Interviewer: The starting design is an antibody Fv against an ESAT-6-like protein.

The target sequence is: MSDGQFTVTAQEMMDFAGKIETAIGQIEQERSALQTTVDNITGGWKGQAADAYKSLQTQVNEDVKKLKESLTAIKHAIELTTKHYASAEEEQKSLFGPQG

The starting design is: VH: DVQLQESGPSLVKPSQTLSLTCSVTGDTLDGKIWSWIRKFPGNRLEYMGYVYGEDETNYNPSLKSRISITRDTSKNQYYLDLNSVTTEDTATYYCANLNKGYWGQGTLVTVSA VL: DIVLTQSPATLSVTPGNSVSLSCRASQSVSDSLHWYQQKSHESPRLLIKFASALQSGIPSRFSGSGSGTDFTLSINSVETEDFGMYFCQQSSTAPVTFGGGTKLEIK

A model of the two together, with the target as the first chain:
Amino acid sequence: MSDGQFTVTAQEMMDFAGKIETAIGQIEQERSALQTTVDNITGGWKGQAADAYKSLQTQVNEDVKKLKESLTAIKHAIELTTKHYASAEEEQKSLFGPQG
Amino acid sequence: DVQLQESGPSLVKPSQTLSLTCSVTGDTLDGKIWSWIRKFPGNRLEYMGYVYGEDETNYNPSLKSRISITRDTSKNQYYLDLNSVTTEDTATYYCANLNKGYWGQGTLVTVSA
Amino acid sequence: DIVLTQSPATLSVTPGNSVSLSCRASQSVSDSLHWYQQKSHESPRLLIKFASALQSGIPSRFSGSGSGTDFTLSINSVETEDFGMYFCQQSSTAPVTFGGGTKLEIK
Repeated sequence: MSDGQFTVTAQEMMDFAGKIETAIGQIEQERSALQTTVDNITGGWKGQAADAYKSLQTQVNEDVKKLKESLTAIKHAIELTTKHYASAEEEQKSLFGPQG
Repeated sequence: DVQLQESGPSLVKPSQTLSLTCSVTGDTLDGKIWSWIRKFPGNRLEYMGYVYGEDETNYNPSLKSRISITRDTSKNQYYLDLNSVTTEDTATYYCANLNKGYWGQGTLVTVSA
Repeated sequence: DIVLTQSPATLSVTPGNSVSLSCRASQSVSDSLHWYQQKSHESPRLLIKFASALQSGIPSRFSGSGSGTDFTLSINSVETEDFGMYFCQQSSTAPVTFGGGTKLEIK
């Protein structure tokens, strides 16, 4: 700590939020590419093996959705933290209630 | 759609204050970084500074004693004041939100006697 | 301040050929490096955010790579509409800084 206090500029916090947003987009691109690959591989299959692959892809899609939701929540929290006006005191009290 | 538009004088005399307005439509100012950038003859870009929230400003050290960036949320506008200009301040001035990649069209300001 | 050095200053290319533009930072900017195109009398247009994230509406012939101090913008099969100035910009450390630009021109 160069000055002994925790000081973060709006630029630094918004840069971090931007990195999270970019990561969310990249994760969705990989999910979509995987979905396409699974669809192509299973498009001519019949029986239980094809059903198993499609079921696993459905689970992957749900897990990715939850990950994206968690990352979005983190990004949103970062964006709220960079606001330094009167409502920040009320939000801070709410977040830290009985401090643990 | 978000639009930024610069307005102000195109000619300013040396030693005067250059004052520009950026009008923002399609978004509000709150919670975002709003910047001024200028492009000199010869294509050099210089980041001038930003305003965020009520009182967070960050200015390029080369301009620190001459620059002020302020905002008015009721008009959804933010402003550049650059004091004591010289001919070296002749440039195209842009307002921008760099995080989203929004830029105004730019306004050429010439500093000449 | 972080200095961004772009090379070459001018790059002449025949349409259809591919090119790479370099941006080097004076210290690490992690992946907080962005690329813009600016044509004559226009505002800068954001192409790539965070080294490699292609922006919506930007043709897929544009790509970016790099991390830390060395970054590259690649244009696969240059089209006539691609000629103009290209700038890099870092957002890692205040103040924001821009590179000196690379002019892409027809050979």

How does it sit on the target?

Designer: Every structure and binding effect here is computed, and none is measured. Numbering is sequential along each chain; binder residues carry VH or VL, and the rest are the target's.

The site is mostly helical. VH I33 rests against A10, Q11 and M14. VH Y50 covers A10 and Q11 and hydrogen-bonds to the Q11 backbone. VH Y52 lies against A10, M14 and T82 and bonds to the backbone of T82 and K83, while VH E56 bonds to that of A10. VL F50 spans D15, G18, K19 and T22, and VL D31 forms a salt bridge with K19. VL S32 and VL S91 hydrogen-bond to D15, and the backbone of VL S91 bonds to Q11.

Interviewer: Each round builds on the best design so far, the parent. What happens to affinity with S to G at VL position 30 and S to L at VL position 91?

Designer: Predicted affinity falls sharply, and no reliable pose emerges. VL S30 only grazes K19 in the parent, so suspicion falls on the leucine, which adds bulk and has no hydroxyl to offer D15.

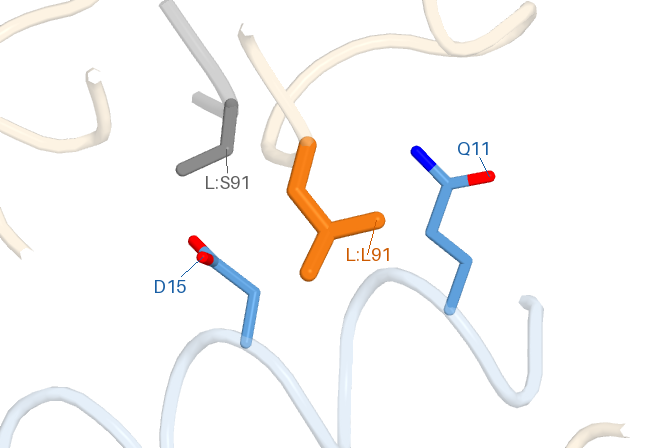
S to L at VL position 91 beside Q11 and D15, with the old side chain gray, the new one orange and target residues blue. Throughout, dashed lines are the polar contacts of just the one model drawn; a bond that most other predictions lack is treated as absent in the text.

Interviewer: What's the verdict on Y to F at VH position 50 with K to Y at VH position 100?

Designer: Very unfavourable, with much weaker predicted binding and no trustworthy pose. Phenylalanine lacks the hydroxyl that presumably bonds to the Q11 backbone. VH K100 hardly reaches E21, though its substitution could also contribute.

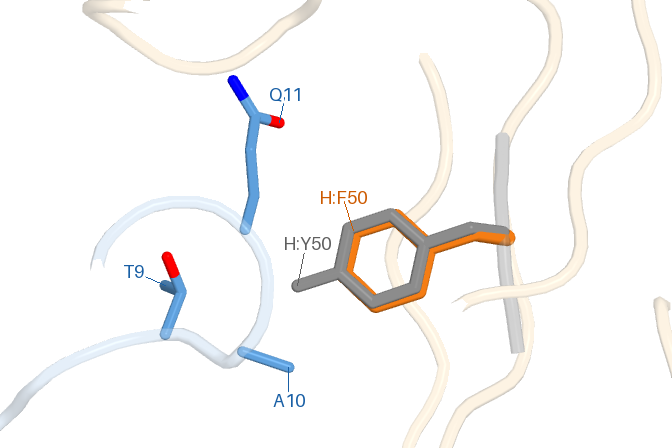
Y to F at VH position 50, laid onto the parent's pose beside T9, A10 and Q11.

Interviewer: Does binding get worse or better with A to S at VL position 53 and V to A at VL position 96?

Designer: Most likely neither, by the prediction, so the parent stays. Before and after, these positions just brush T22 and Q11, respectively. VH Y50 gains a bond to the A10 backbone without evident benefit.

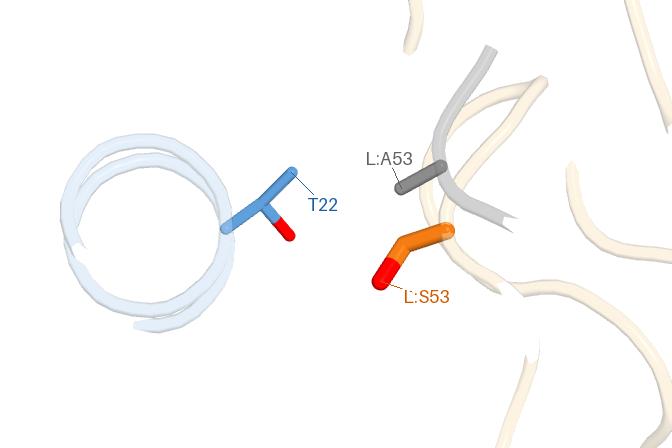
A to S at VL position 53, near T22.

Interviewer: True or false: G to S at VH position 31 with V to I at VL position 96 binds less tightly than the parent.

Designer: False; modelled binding is roughly equal, and neither substitution is kept. The serine keeps a faint contact with M14 and loses one with K83. The larger isoleucine settles against Q11, apparently adding little.

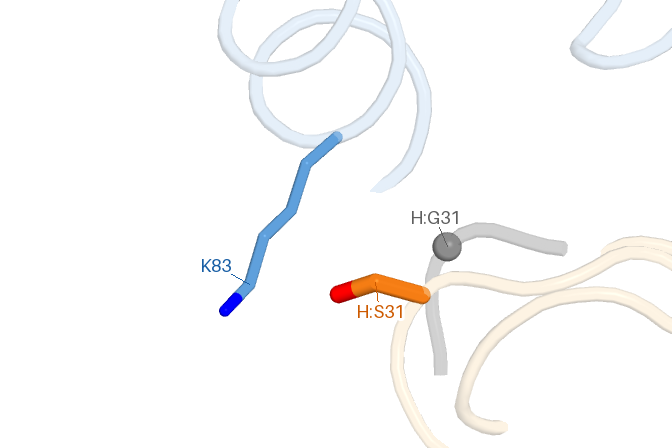
G to S at VH position 31, near K83.

Interviewer: Rate E to A at VH position 56 together with A to D at VL position 94.

Designer: Beneficial, the prediction says, and this becomes the parent. VH A56 gives up the glutamate's contacts with A10 and sits against A86. Where VL A94 scarcely met Q11, the aspartate hydrogen-bonds to T9 and Q11, lies against T9 and E12, and bonds to E12 through its own backbone. Those bonds plausibly outweigh the repulsion from E12, though the two substitutions aren't separated. Elsewhere, VH Y50 bonds to the A10 backbone, VL S30 bonds to K19, and VL V96 closes against Q11.

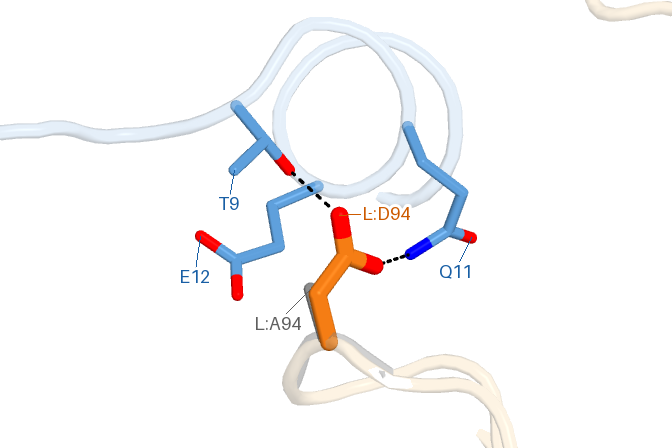
A to D at VL position 94 beside T9, Q11 and E12, with the old binder laid onto the new pose.

Interviewer: Tell me if D to G at VH position 55 with D to S at VL position 31 compromises binding.

Designer: It doesn't; it strengthens predicted binding, and both carry forward into the new parent. The VH position only skims E90, before and after. The VL position does likewise with K19, its starting salt bridge already gone. The gains are at K83: a salt bridge from VH D30, packing from VH E54, and a bond to its backbone from VH Y52. Perhaps glycine's flexibility or the reduced negative charge helps the loops settle.

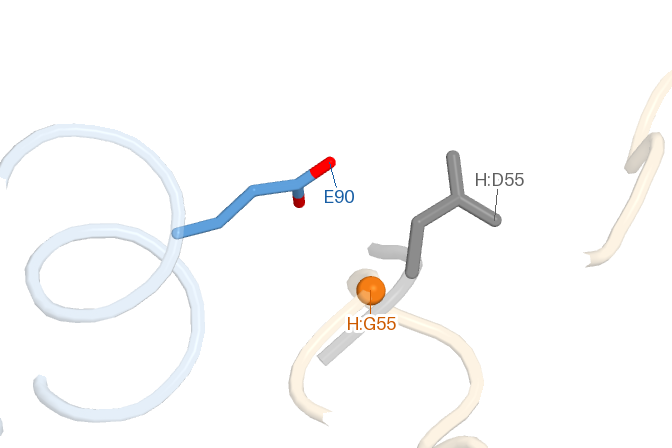
D to G at VH position 55, near E90.

Interviewer: What happens to affinity with Y to Q at VH position 50 and D to S at VL position 94?

Designer: Computed affinity falls steeply. The glutamine bonds to Q11 but loses the tyrosine's packing and backbone bonds at A10 and Q11. The serine makes no lasting contact. VH I33 also leaves A10 and Q11, and VL S30 releases K19. Both substitutions seem to loosen the grip on the start of that helix.

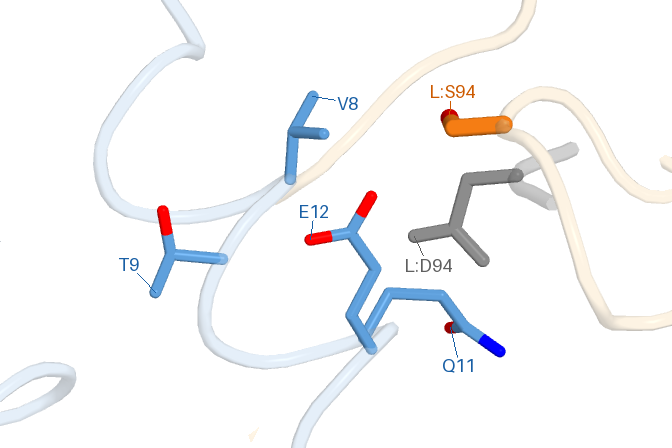
D to S at VL position 94, with V8, T9, Q11 and E12.

Interviewer: What's the verdict on S to F at VL position 31 with V to N at VL position 96?

Designer: Unfavourable, with weaker predicted binding. The phenylalanine finds no stable partner, and the asparagine trades packing against Q11 for a hydrogen bond. VH Y47 also bonds to Q11 and VH Y52 meets M14, but bonds vanish from VL S91 to Q11, VL S30 to K19 and VL S52 to Q26. The new contacts apparently don't repay those losses.

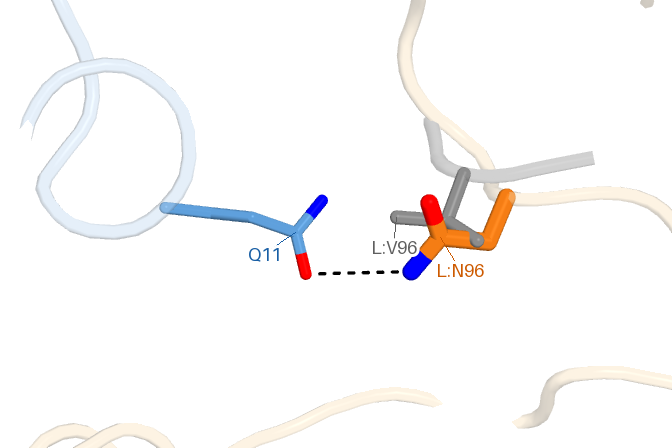
V to N at VL position 96, beside Q11.

Interviewer: Is binding worse or better with I to H at VH position 33 and T to D at VL position 93?

Designer: Much worse, as modelled, with no dependable pose. Polar histidine may fit poorly where isoleucine meets A10, Q11 and M14. The aspartate could also repel E12, which the threonine only brushes.

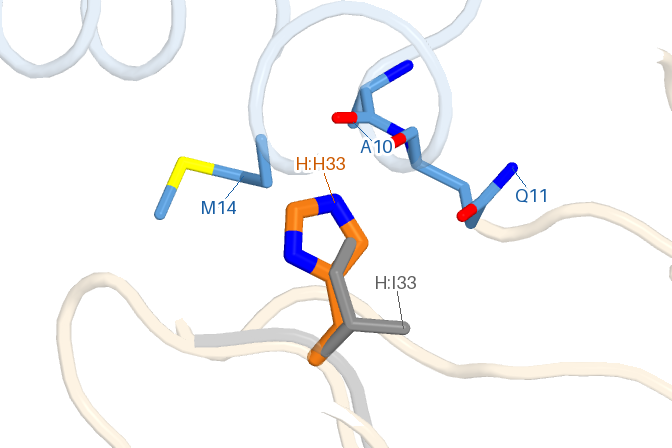
I to H at VH position 33, laid onto the parent's pose beside A10, Q11 and M14.

Interviewer: True or false: Y to W at VH position 52 with S to T at VL position 91 binds less tightly than the parent.

Designer: True, it is predicted to bind far less tightly. Tryptophan gains M14 but loses A10 and the bond to the K83 backbone. Threonine keeps the D15 bond but drops the one to Q11. VH I33 and VH Y50 each lose a contact with A10, and the K83 salt bridge passes from VH D30 to VH E54. Extra bulk at either position may unseat the binder from A10.

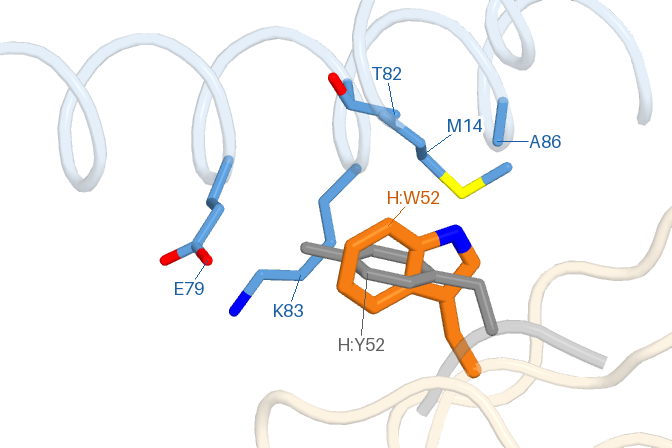
Y to W at VH position 52 among M14, E79, T82, K83 and A86, with the old binder laid onto the new pose.

Interviewer: Rate Y to N at VH position 52 with V to T at VL position 96.

Designer: Very harmful, most likely, and the prediction can't place the binder with confidence. Asparagine is probably too short to bridge A10 and the helix carrying T82, K83 and A86. Threonine also adds polarity where valine rests against Q11.

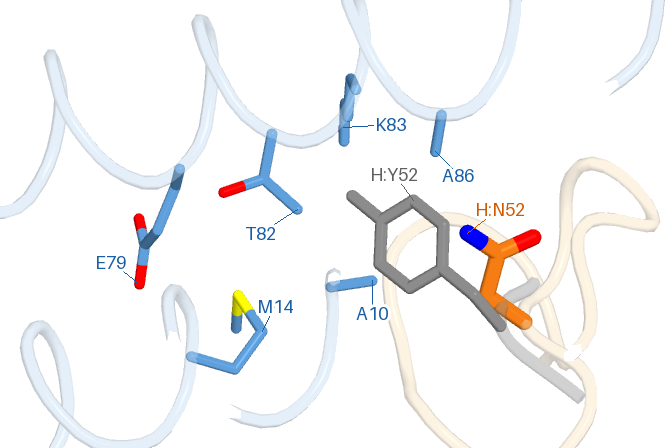
Y to N at VH position 52, laid onto the parent's pose among A10, M14, E79, T82, K83 and A86.

Interviewer: Tell me if F to T at VL position 50 with D to Y at VL position 94 compromises binding.

Designer: Yes, predicted binding is badly compromised, and the pose is uncertain. Threonine is unlikely to cover the stretch from D15 to T22 as the ring does, and bulky tyrosine probably can't reproduce the aspartate's bonds to T9 and Q11.

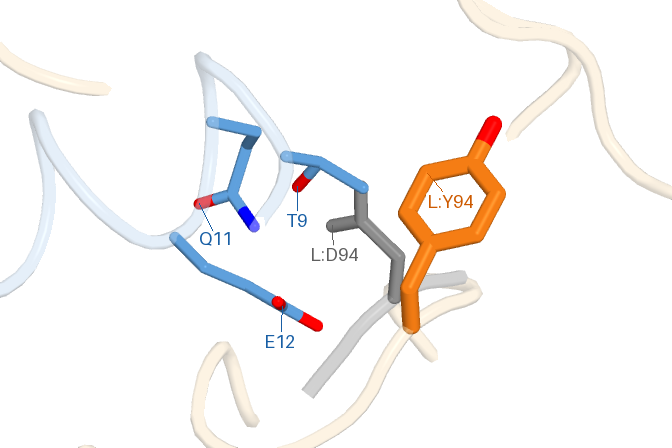
D to Y at VL position 94, laid onto the parent's pose beside T9, Q11 and E12.

Interviewer: What happens to affinity in the round with A to G at VL position 53 and S to N at VL position 91?

Designer: Modelled affinity falls. Glycine, like alanine, hardly engages T22 and Q26. Asparagine holds D15 but loses the backbone bond to Q11, as threonine does. Bonds also go from VH Y50 to A10, VL S30 to K19 and VL D94 to T9, suggesting that satisfying D15 alone isn't enough.

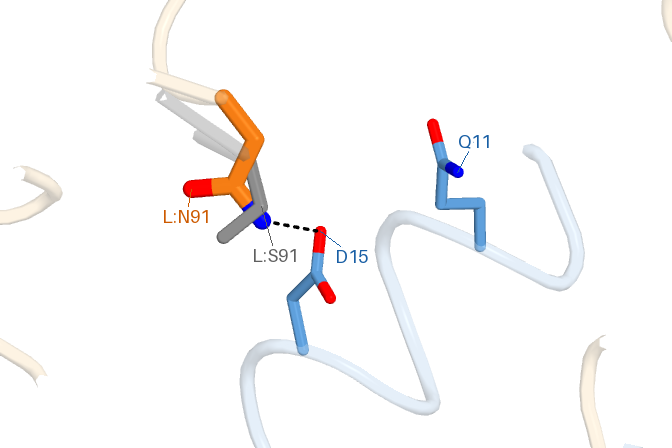
S to N at VL position 91, beside Q11 and D15.

Interviewer: What's the verdict on F to I at VL position 50 with S to A at VL position 92?

Designer: Very unfavourable, with far weaker computed binding. Isoleucine retains only K19 from the ring's patch, while VL position 92 stays peripheral. The binder shifts: VH N99 bonds to Q11 and VH Y52 to the E79 backbone, but VH Y50 loses its backbone bonds and VH D30 its salt bridge. A flat ring may suit the surface over tiny G18 better than a branched chain.

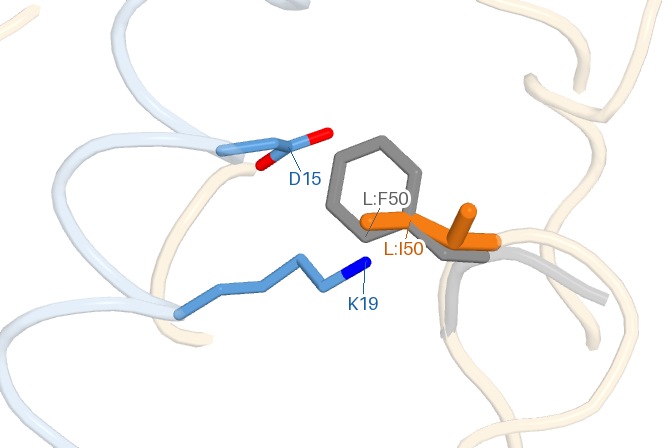
F to I at VL position 50 beside D15 and K19, with the old binder laid onto the new pose.

Interviewer: Does binding get worse or better with E to R at VH position 54 and S to L at VL position 52?

Designer: Far worse, by the prediction, with no credible pose. Arginine puts a positive charge where glutamate lies against K83, and leucine's side chain can't hydrogen-bond to Q26. Either could be responsible.

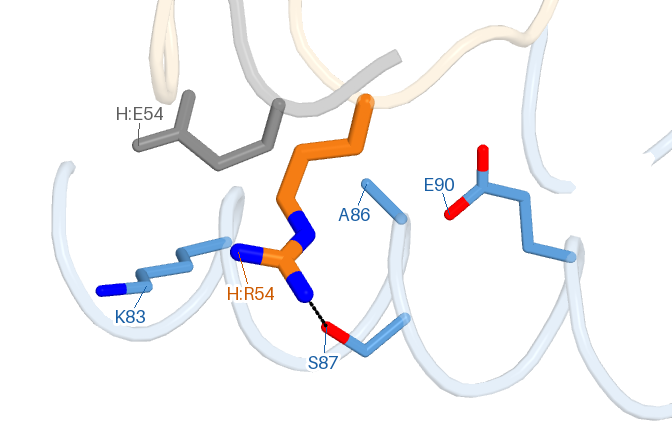
E to R at VH position 54, with K83, A86, S87 and E90.

Interviewer: True or false: F to L at VL position 50 with S to G at VL position 91 binds less tightly than the parent.

Designer: True; expected binding is much weaker, and the placement is unreliable. Leucine lacks the flat ring and glycine the hydroxyl, so both probably weaken the hold around D15.

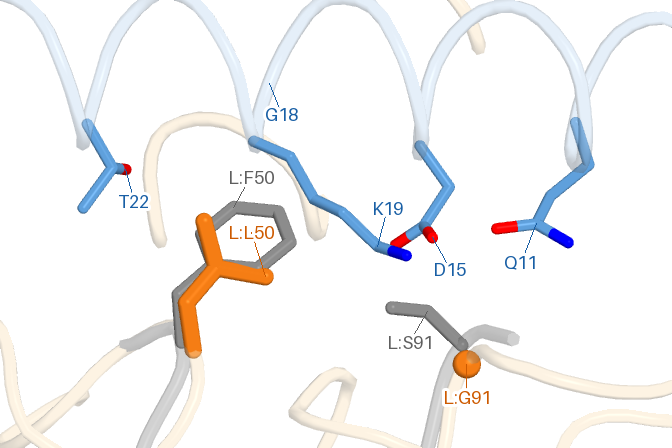
F to L at VL position 50 and S to G at VL position 91, laid onto the parent's pose beside Q11, D15, G18, K19 and T22.

Interviewer: Rate K to H at VL position 49 with S to K at VL position 91.

Designer: Very harmful to predicted binding, with no convincing pose. VL K49 is a framework residue without steady target contact, though an indirect effect is possible. Lysine at VL position 91 might complement the charge of D15, but is probably too long for the serine's place.

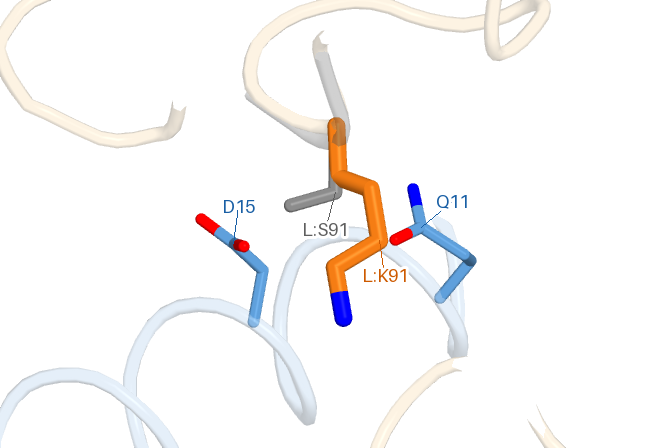
S to K at VL position 91, laid onto the parent's pose beside Q11 and D15.

Interviewer: Which design comes out best overall?

Designer: The one from round six, carrying VH G55, VH A56, VL S31 and VL D94. It is predicted to bind far better than the start, with moderate confidence in the interface.

Its sequence is: VH: DVQLQESGPSLVKPSQTLSLTCSVTGDTLDGKIWSWIRKFPGNRLEYMGYVYGEGATNYNPSLKSRISITRDTSKNQYYLDLNSVTTEDTATYYCANLNKGYWGQGTLVTVSA VL: DIVLTQSPATLSVTPGNSVSLSCRASQSVSSSLHWYQQKSHESPRLLIKFASALQSGIPSRFSGSGSGTDFTLSINSVETEDFGMYFCQQSSTDPVTFGGGTKLEIK

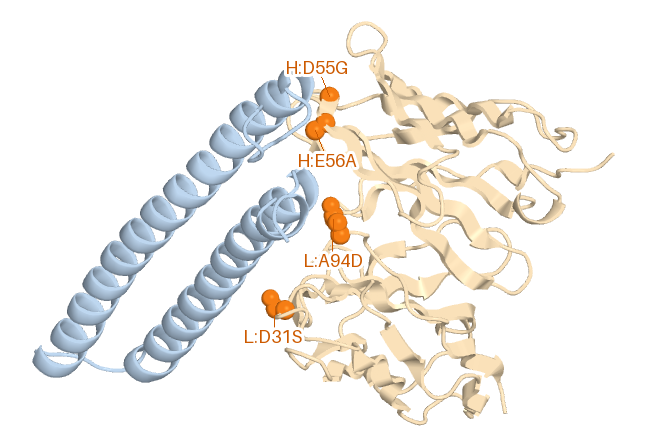
The whole final complex, target pale blue and binder pale orange, with side chains that differ from the start as orange spheres.

Interviewer: What does this target want from a binder?

Designer: Substitutions come in pairs here, so individual preferences are inferences. Around T9 to M14, the predictions favour hydrophobic VH I33, the ring and hydroxyl of VH Y50, a hydrogen-bonding aspartate at VL position 94, and a nonpolar residue at VL position 96. They favour VH Y52 bridging the helices, flat VL F50 over G18, and serines at VL positions 91 and 52 for D15 and Q26. K83 appears to suit acidic neighbours, VH D30 and VH E54, with small residues at VH positions 55 and 56.

They disfavour replacing those aromatic rings, putting positive charge beside K83, or exchanging VL S91, even for another polar residue. New contacts tend to accompany better predicted binding when the central hold on A10, Q11 and D15 survives.